The target is the phosphocarrier protein HPr, a small bacterial protein that relays phosphate during sugar uptake.

Target sequence: MATIKKELVVKNKQGLHARPAALFVQIANKFDSRITVKRDDEEVNGKSIMGILMLGAEKGSSIIIEADGEDANLAMSELERIIMSEEEL

The binder is a nanobody (VHH), starting from: QVQLQESGGGLVQPGGSLRLSCIASGRTSSIDAMGWFRQVPGKERTFVSGILLSSGRAYYVNSVKGRFTISRDRAKNTVYLQMNSLKPEDTAVYYCAASDDELDADYWGQGTQVTVSS

The predicted pose of the binder on its target:
Amino acid sequence: MATIKKELVVKNKQGLHARPAALFVQIANKFDSRITVKRDDEEVNGKSIMGILMLGAEKGSSIIIEADGEDANLAMSELERIIMSEEEL
Amino acid sequence: QVQLQESGGGLVQPGGSLRLSCIASGRTSSIDAMGWFRQVPGKERTFVSGILLSSGRAYYVNSVKGRFTISRDRAKNTVYLQMNSLKPEDTAVYYCAASDDELDADYWGQGTQVTVSS
Repeated sequence: MATIKKELVVKNKQGLHARPAALFVQIANKFDSRITVKRDDEEVNGKSIMGILMLGAEKGSSIIIEADGEDANLAMSELERIIMSEEEL
Repeated sequence: QVQLQESGGGLVQPGGSLRLSCIASGRTSSIDAMGWFRQVPGKERTFVSGILLSSGRAYYVNSVKGRFTISRDRAKNTVYLQMNSLKPEDTAVYYCAASDDELDADYWGQGTQVTVSS
């Protein structure tokens, strides 16, 4: 069991909206780890499309991703790629 | 189990206003967020607005900012969407949604039609 927590600045042009949000949730649901995403003092379930879209982190926003479980390292790696990609996904 | 019931849709002229309501019933204690999506026939459902129930912080898609206002009444487990300055492109079925933080589940209402036409 591992708990991985990273603070990331959203670099994706689209932010966590539309396709990047859908991809984030799709990827998060492939892992057994519990995924939590925070912005400011607000926290959402990273596996919920409604939660991620409401959080709506824009490019340049700081977010914290927490992954907790046996596959947490792999989950974090994949989710970070979505957040840090400067290109349209 | 949570049930969502929308109301307030209808036909209105461009520039008009409507107020949508959504009441959550059932086991609502773990609902942490509620909001609105809309769908035009033949297209995917898209986010309109949402509100976190604990803090009251509201979120909007850019196309409705300044025209729509979401609010909540925690005592009644109800959220409202005040839609002002309506445009023909706002015509859609509006769905209420709720997020349950215990069950990793989202709940959806049956939808209410909003038509903006002269």

The site spans a helical stretch of the target (I49, M50, G51, L53, M54, L55), strand residues (R34, R39, E42 to N45), nearby loop residues (H17, K47, S48, G56) and helical N29. Numbering is sequential along each chain, rather than by an antibody scheme.

All structures and binding changes here are computed, not measured. Each variant is compared with the reference, the best design so far. Replacements are always in the binder, which initially has no reliably modelled pose.

Does A97->Y in CDR3 sacrifice binding strength?

Prediction: Yes, strength is sacrificed. Neither version settles into a credible pose, so contacts cannot explain the decline. A97 stays.

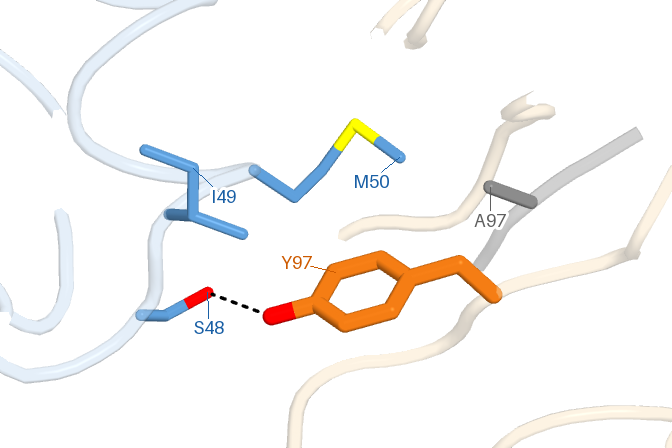
A97->Y near target S48, I49 and M50, with the old side chain gray, the new one orange and target residues blue. The close-ups each come from a single predicted structure, whose polar contacts are dashed; the discussion ignores those that don't recur across predictions.

Is Y59->R in CDR2 something you would regret ordering, binding-wise?

Prediction: No, it improves binding greatly. A well-defined pose emerges, in which R59 hydrogen-bonds to the backbone of target L53 and lies against target M54 and G56. Arginine's long, flexible stem and hydrogen-donating tip may suit this helix end. The variant becomes the reference.

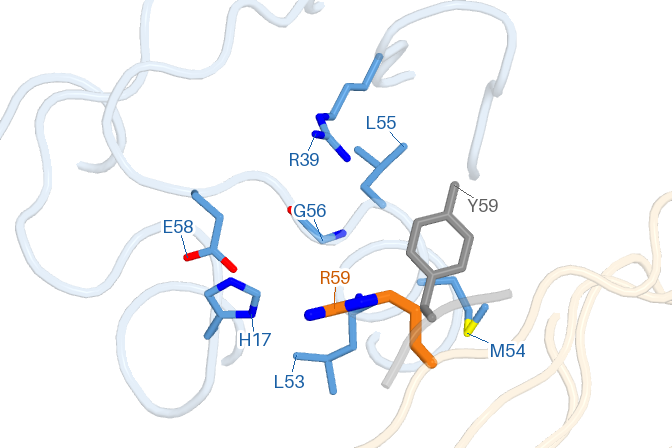
Y59->R with target H17, R39, L53 to G56 and E58.

What's the verdict on S99->K in CDR3?

Prediction: Unfavorable, with weaker binding. S99 hydrogen-bonds to target S48 and rests against target M50. Lysine keeps the M50 contact and reaches target G51, but loses the hydrogen bond. The backbones of binder D100 and L103 also release target N45, and binder D104 stops packing against target K47. The longer side chain probably displaces the loop, and S99 is kept.

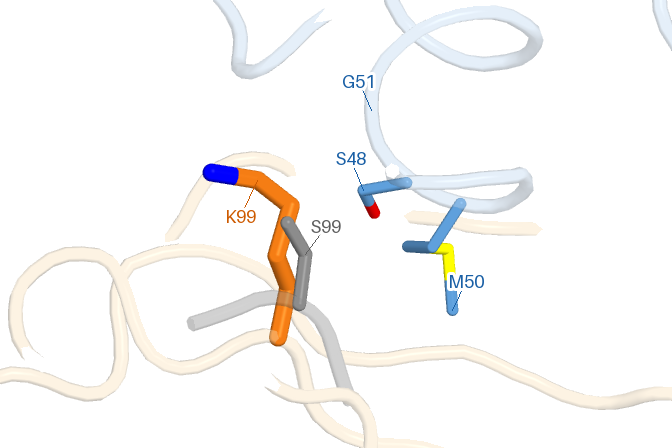
S99->K with target S48, M50 and G51.

If you tried L52->F in CDR2 together with L103->I in CDR3, what outcome for binding would you anticipate?

Prediction: An improvement. F52 keeps leucine's contacts with target E42 and M54 and adds target V44, while I103 preserves the backbone hydrogen bond to target N45. Binder R57 loses its hydrogen bond to the target M54 backbone, and binder S99 its bond to target S48. The ring may cover the greasy patch more fully, but neither replacement can be credited alone. Both enter the reference.

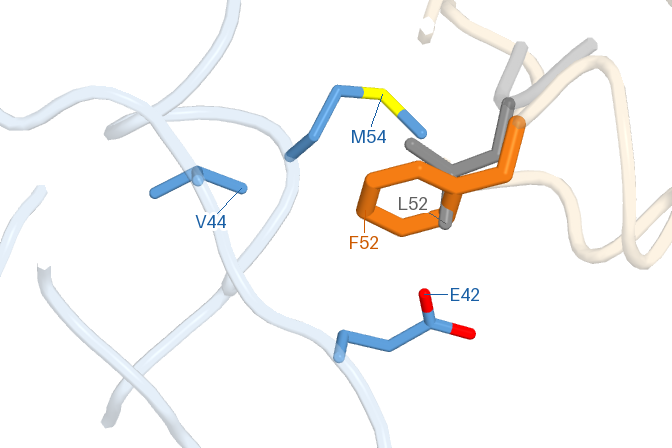
L52->F with target E42, V44 and M54.

Say we engineered A98->R into CDR3. Gain, loss, or no real change in binding?

Prediction: No real change. Alanine only grazes target M50, and arginine finds no lasting partner. Binder R59 gains a hydrogen bond to the target L55 backbone, while binder D104 loses its salt bridge with target K47. Position 98 seems to contribute little directly, and the reference stands.

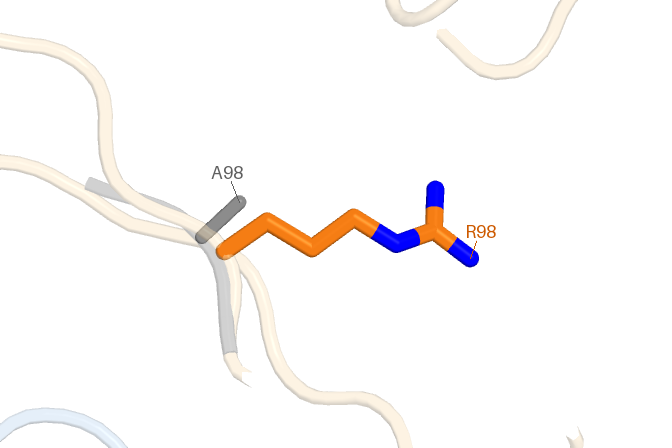
A98->R, with no target residue close enough to be drawn.

Is F52->H in CDR2 likely to make the binder stickier toward the target?

Prediction: No, likely less sticky. Of target E42, V44 and M54, histidine retains only M54. Binder F47 also loses contact with that methionine, and binder S55 its hydrogen bond to target E42. A smaller, more polar ring appears to cover this patch poorly, so F52 remains.

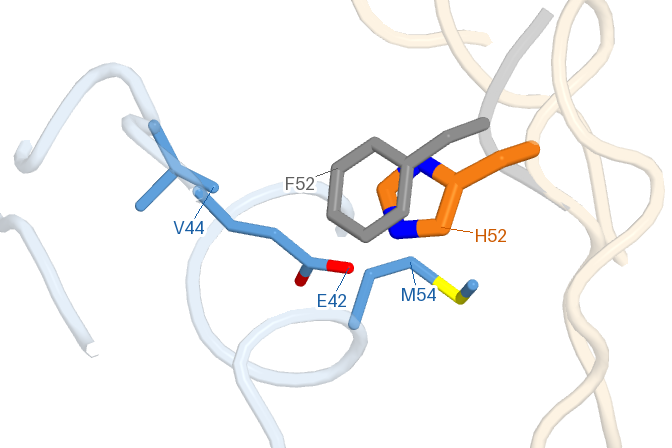
F52->H with target E42, V44 and M54.

Does S55->D in CDR2 cost binding strength?

Prediction: Yes, binding weakens. Serine hydrogen-bonds to target E42, whereas aspartate makes no stable contact, plausibly because the two acids repel. A new contact between binder F37 and target I49 does not compensate. S55 stays.

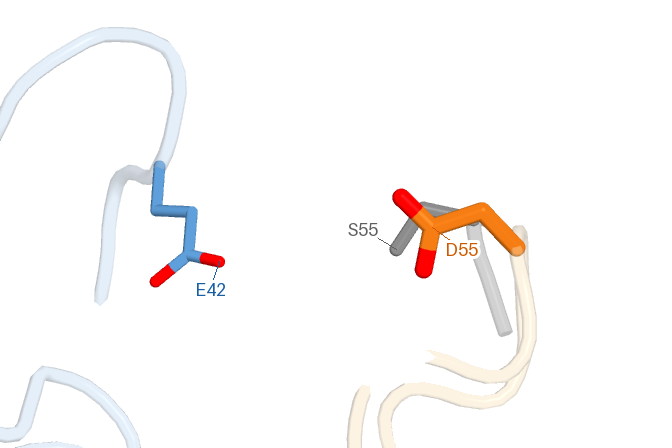
S55->D with target E42.

Would you regret ordering D104->S in CDR3, as far as binding goes?

Prediction: Not really; binding is about the same. Serine still sits against target K47 but cannot form aspartate's salt bridge with it, suggesting that this charge pair adds little. The reference keeps D104.

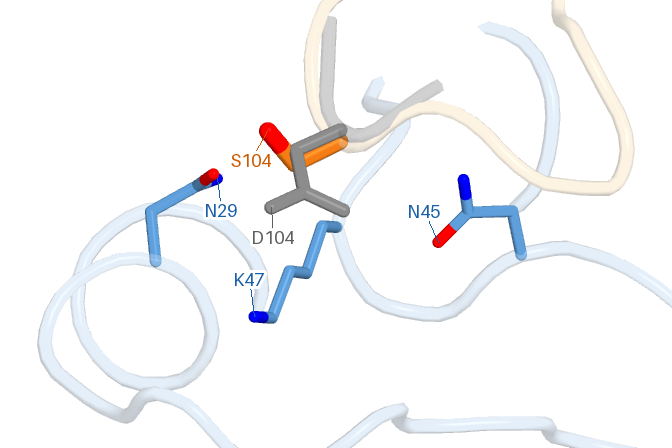
D104->S with target N29, N45 and K47.

What's the verdict on G35->P in CDR1?

Prediction: Strongly unfavorable, with much weaker binding. Glycine just brushes target M50, while proline presses against target M50 and M54. Binder A33 gains contact with M54, and binder A97 and D106 with M50. However, binder R59 leaves target M54, and the backbones of binder D100 and I103 lose target N45. Proline's bulk and rigidity probably shift the whole fit. G35 is retained.

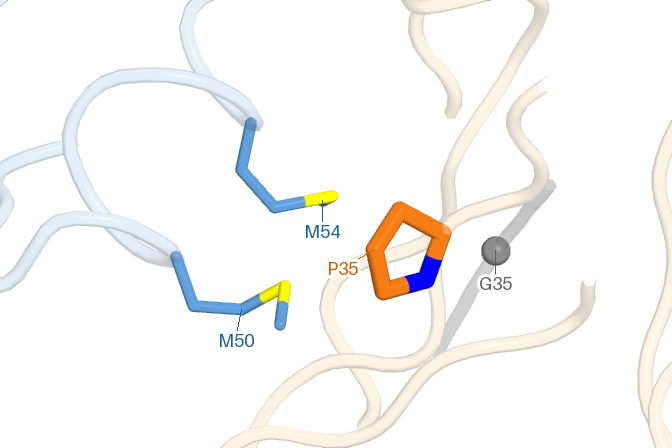
G35->P with target M50 and M54, the old binder laid onto the new pose.

What would you anticipate for binding if you tried R57->N in CDR2?

Prediction: Essentially no change. Arginine lies against target E42 and forms a salt bridge with it, and asparagine offers a hydrogen bond instead. A neutral polar partner apparently serves about as well here. R57 stays.

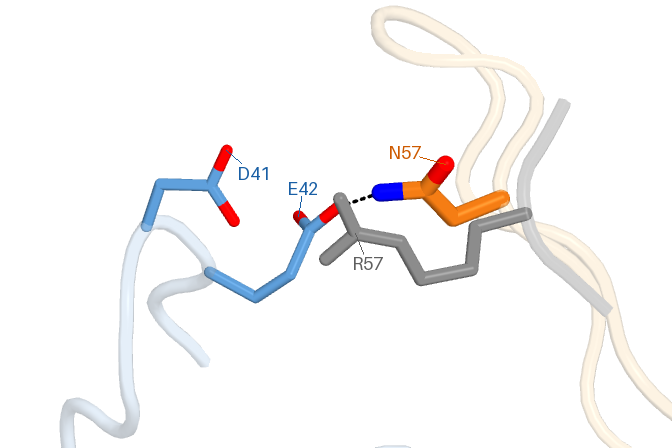
R57->N with target D41 and E42.

Say we built D101->S into CDR3. Gain, loss, or no real change in binding?

Prediction: Gain. Aspartate skims target R34 and serine skims target N45, so direct contacts explain little. Binder D104 acquires a hydrogen bond to target N45, hinting that the acidic loop settles better with one charge removed. S101 joins the reference.

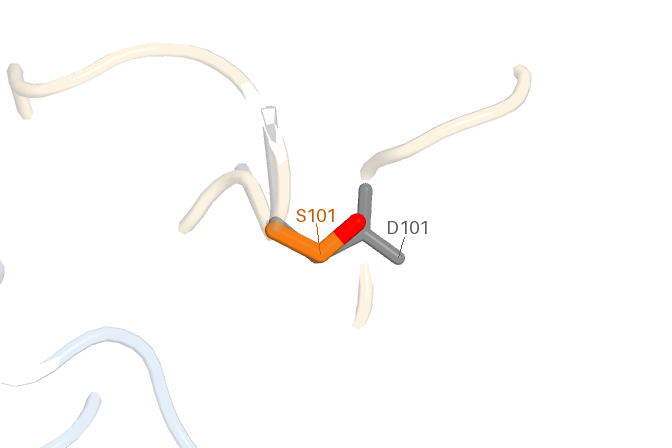
D101->S, with no target residue near enough to be drawn.

Is S99->R in CDR3 likely to make the binder stickier?

Prediction: No, likely far less sticky. Arginine keeps serine's contact with target M50 and adds target V44, and binder A97 now meets M50 too. But as with lysine, the backbone bonds from binder positions 100 and 103 to target N45 vanish, along with the packing of binder D104 against target K47. There seems to be no room for a long, positive side chain, and S99 remains.

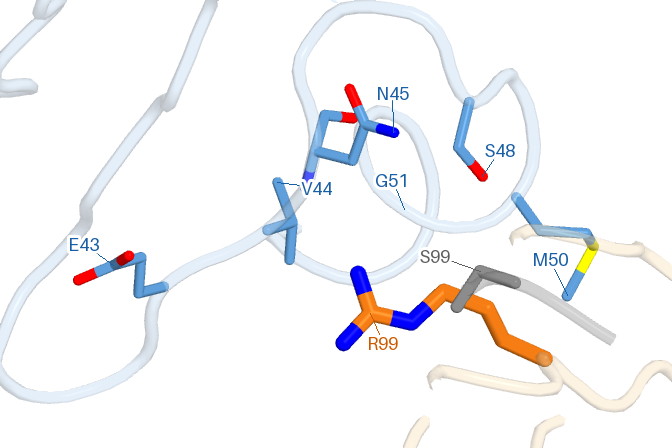
S99->R with target E43, V44, N45, S48, M50 and G51.

Does R59->Y in CDR2 sacrifice binding strength?

Prediction: Yes, strength drops. The restored tyrosine touches target L55 as well as M54 and G56, but lacks arginine's hydrogen bond to the target L53 backbone. Binder A33 gains target M54, while binder S99 loses target M50. As before, arginine comes out ahead, perhaps because it can reach backbone oxygens. R59 is kept.

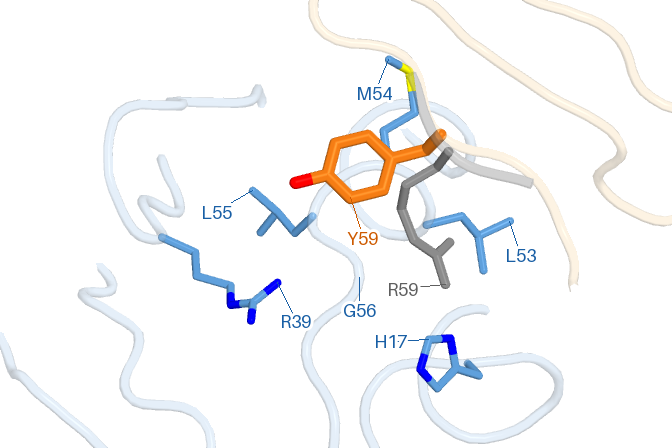
R59->Y with target H17, R39 and L53 to G56.

Is D104->Y in CDR3 an order you would regret, binding-wise?

Prediction: Probably; binding gets worse. Tyrosine stays against target K47 but gives up both the salt bridge and the hydrogen bond to target N45, although binder S99 regains its bond to target S48. Since serine was tolerated in an earlier reference, bulk or the lost N45 bond is a likelier cause than charge alone. D104 stays.

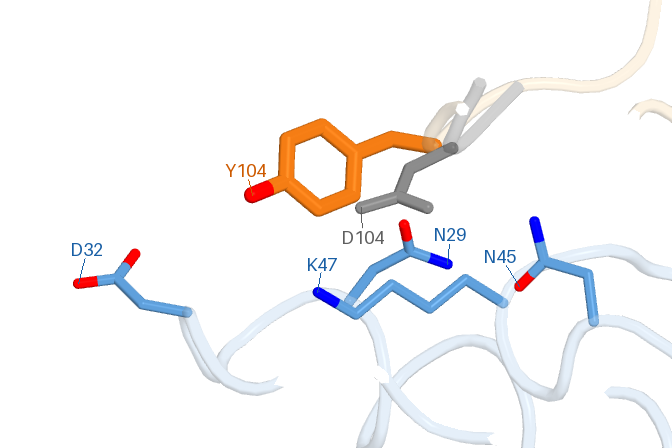
D104->Y with target N29, D32, N45 and K47.

What's the verdict on F52->R in CDR2?

Prediction: Unfavorable; binding weakens. Arginine keeps contact with target E42 and M54 and adds a salt bridge to E42, but misses target V44. Binder R59 gains a hydrogen bond to the target M54 backbone. As with histidine, binder F47 loses target M54 and binder S55 loses target E42. Hydrophobic coverage appears to matter more here than charge pairing, and F52 is retained.

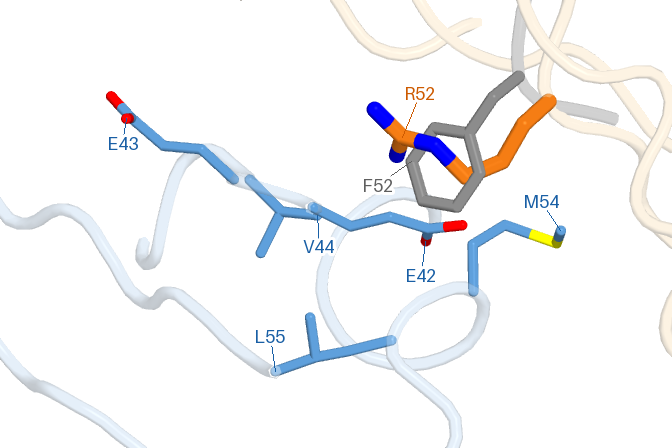
F52->R with target E42, E43, V44, M54 and L55.

If you tried A105->G in CDR3, what would you expect for binding?

Prediction: An improvement. Alanine has no persistent contact, whereas glycine forms a backbone-to-backbone hydrogen bond with target K47. Binder S99 bonds to target S48 again and binder W108 meets target I49, though binder D104 loses its bond to target N45. Glycine's flexibility probably lets the loop lie closer. The variant becomes the reference.

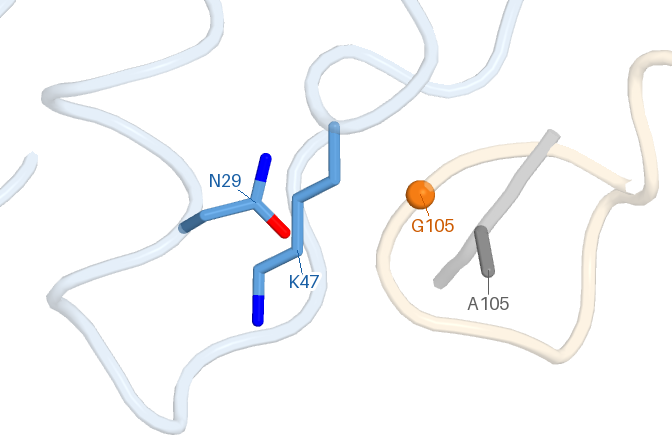
A105->G with target N29 and K47.

The best design overall carries L52->F, Y59->R, D101->S, L103->I and A105->G. It has a confidently modelled interface and is predicted to bind far better than the start.

Final sequence: QVQLQESGGGLVQPGGSLRLSCIASGRTSSIDAMGWFRQVPGKERTFVSGIFLSSGRARYVNSVKGRFTISRDRAKNTVYLQMNSLKPEDTAVYYCAASDSEIDGDYWGQGTQVTVSS

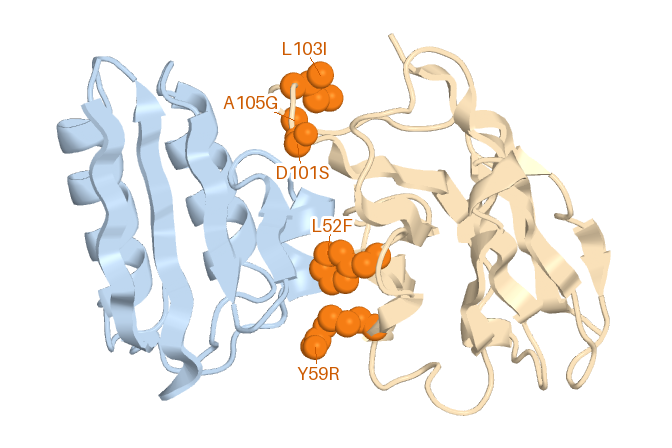
The final complex, with the target pale blue, the binder pale orange and the side chains that differ from the start as orange spheres.

The predictions favor a binder that covers the target's hydrophobic patch with aromatic side chains. Framework F37, F47 and W108 together meet target I49, M50, L53 and M54, and binder F52 spans target V44 and M54. Arginine is preferred to tyrosine at binder position 59, beside target M54 and G56, even with the like charge of target R39 nearby. Target E42 suits hydrogen-bond donors, with serine at binder position 55 and arginine or asparagine at 57.

In CDR3, the predictions favor a close fit with small residues at 99, 101 and 105. The backbones of binder D100 and I103 bond to target N45, and that of G105 to target K47. Binder S99 and D106 bond to target S48, and D106 also reaches the backbone of target I49 and M50. Salt bridges join binder E102 to target R34 and binder D104 to target K47, though the latter seems dispensable.

The predictions disfavor long, positive side chains at binder position 99, proline at 35, polar or charged replacements at 52, an acid at 55 and tyrosine at 104. Extra packing is not expected to help when it costs the backbone hydrogen bonds to target N45.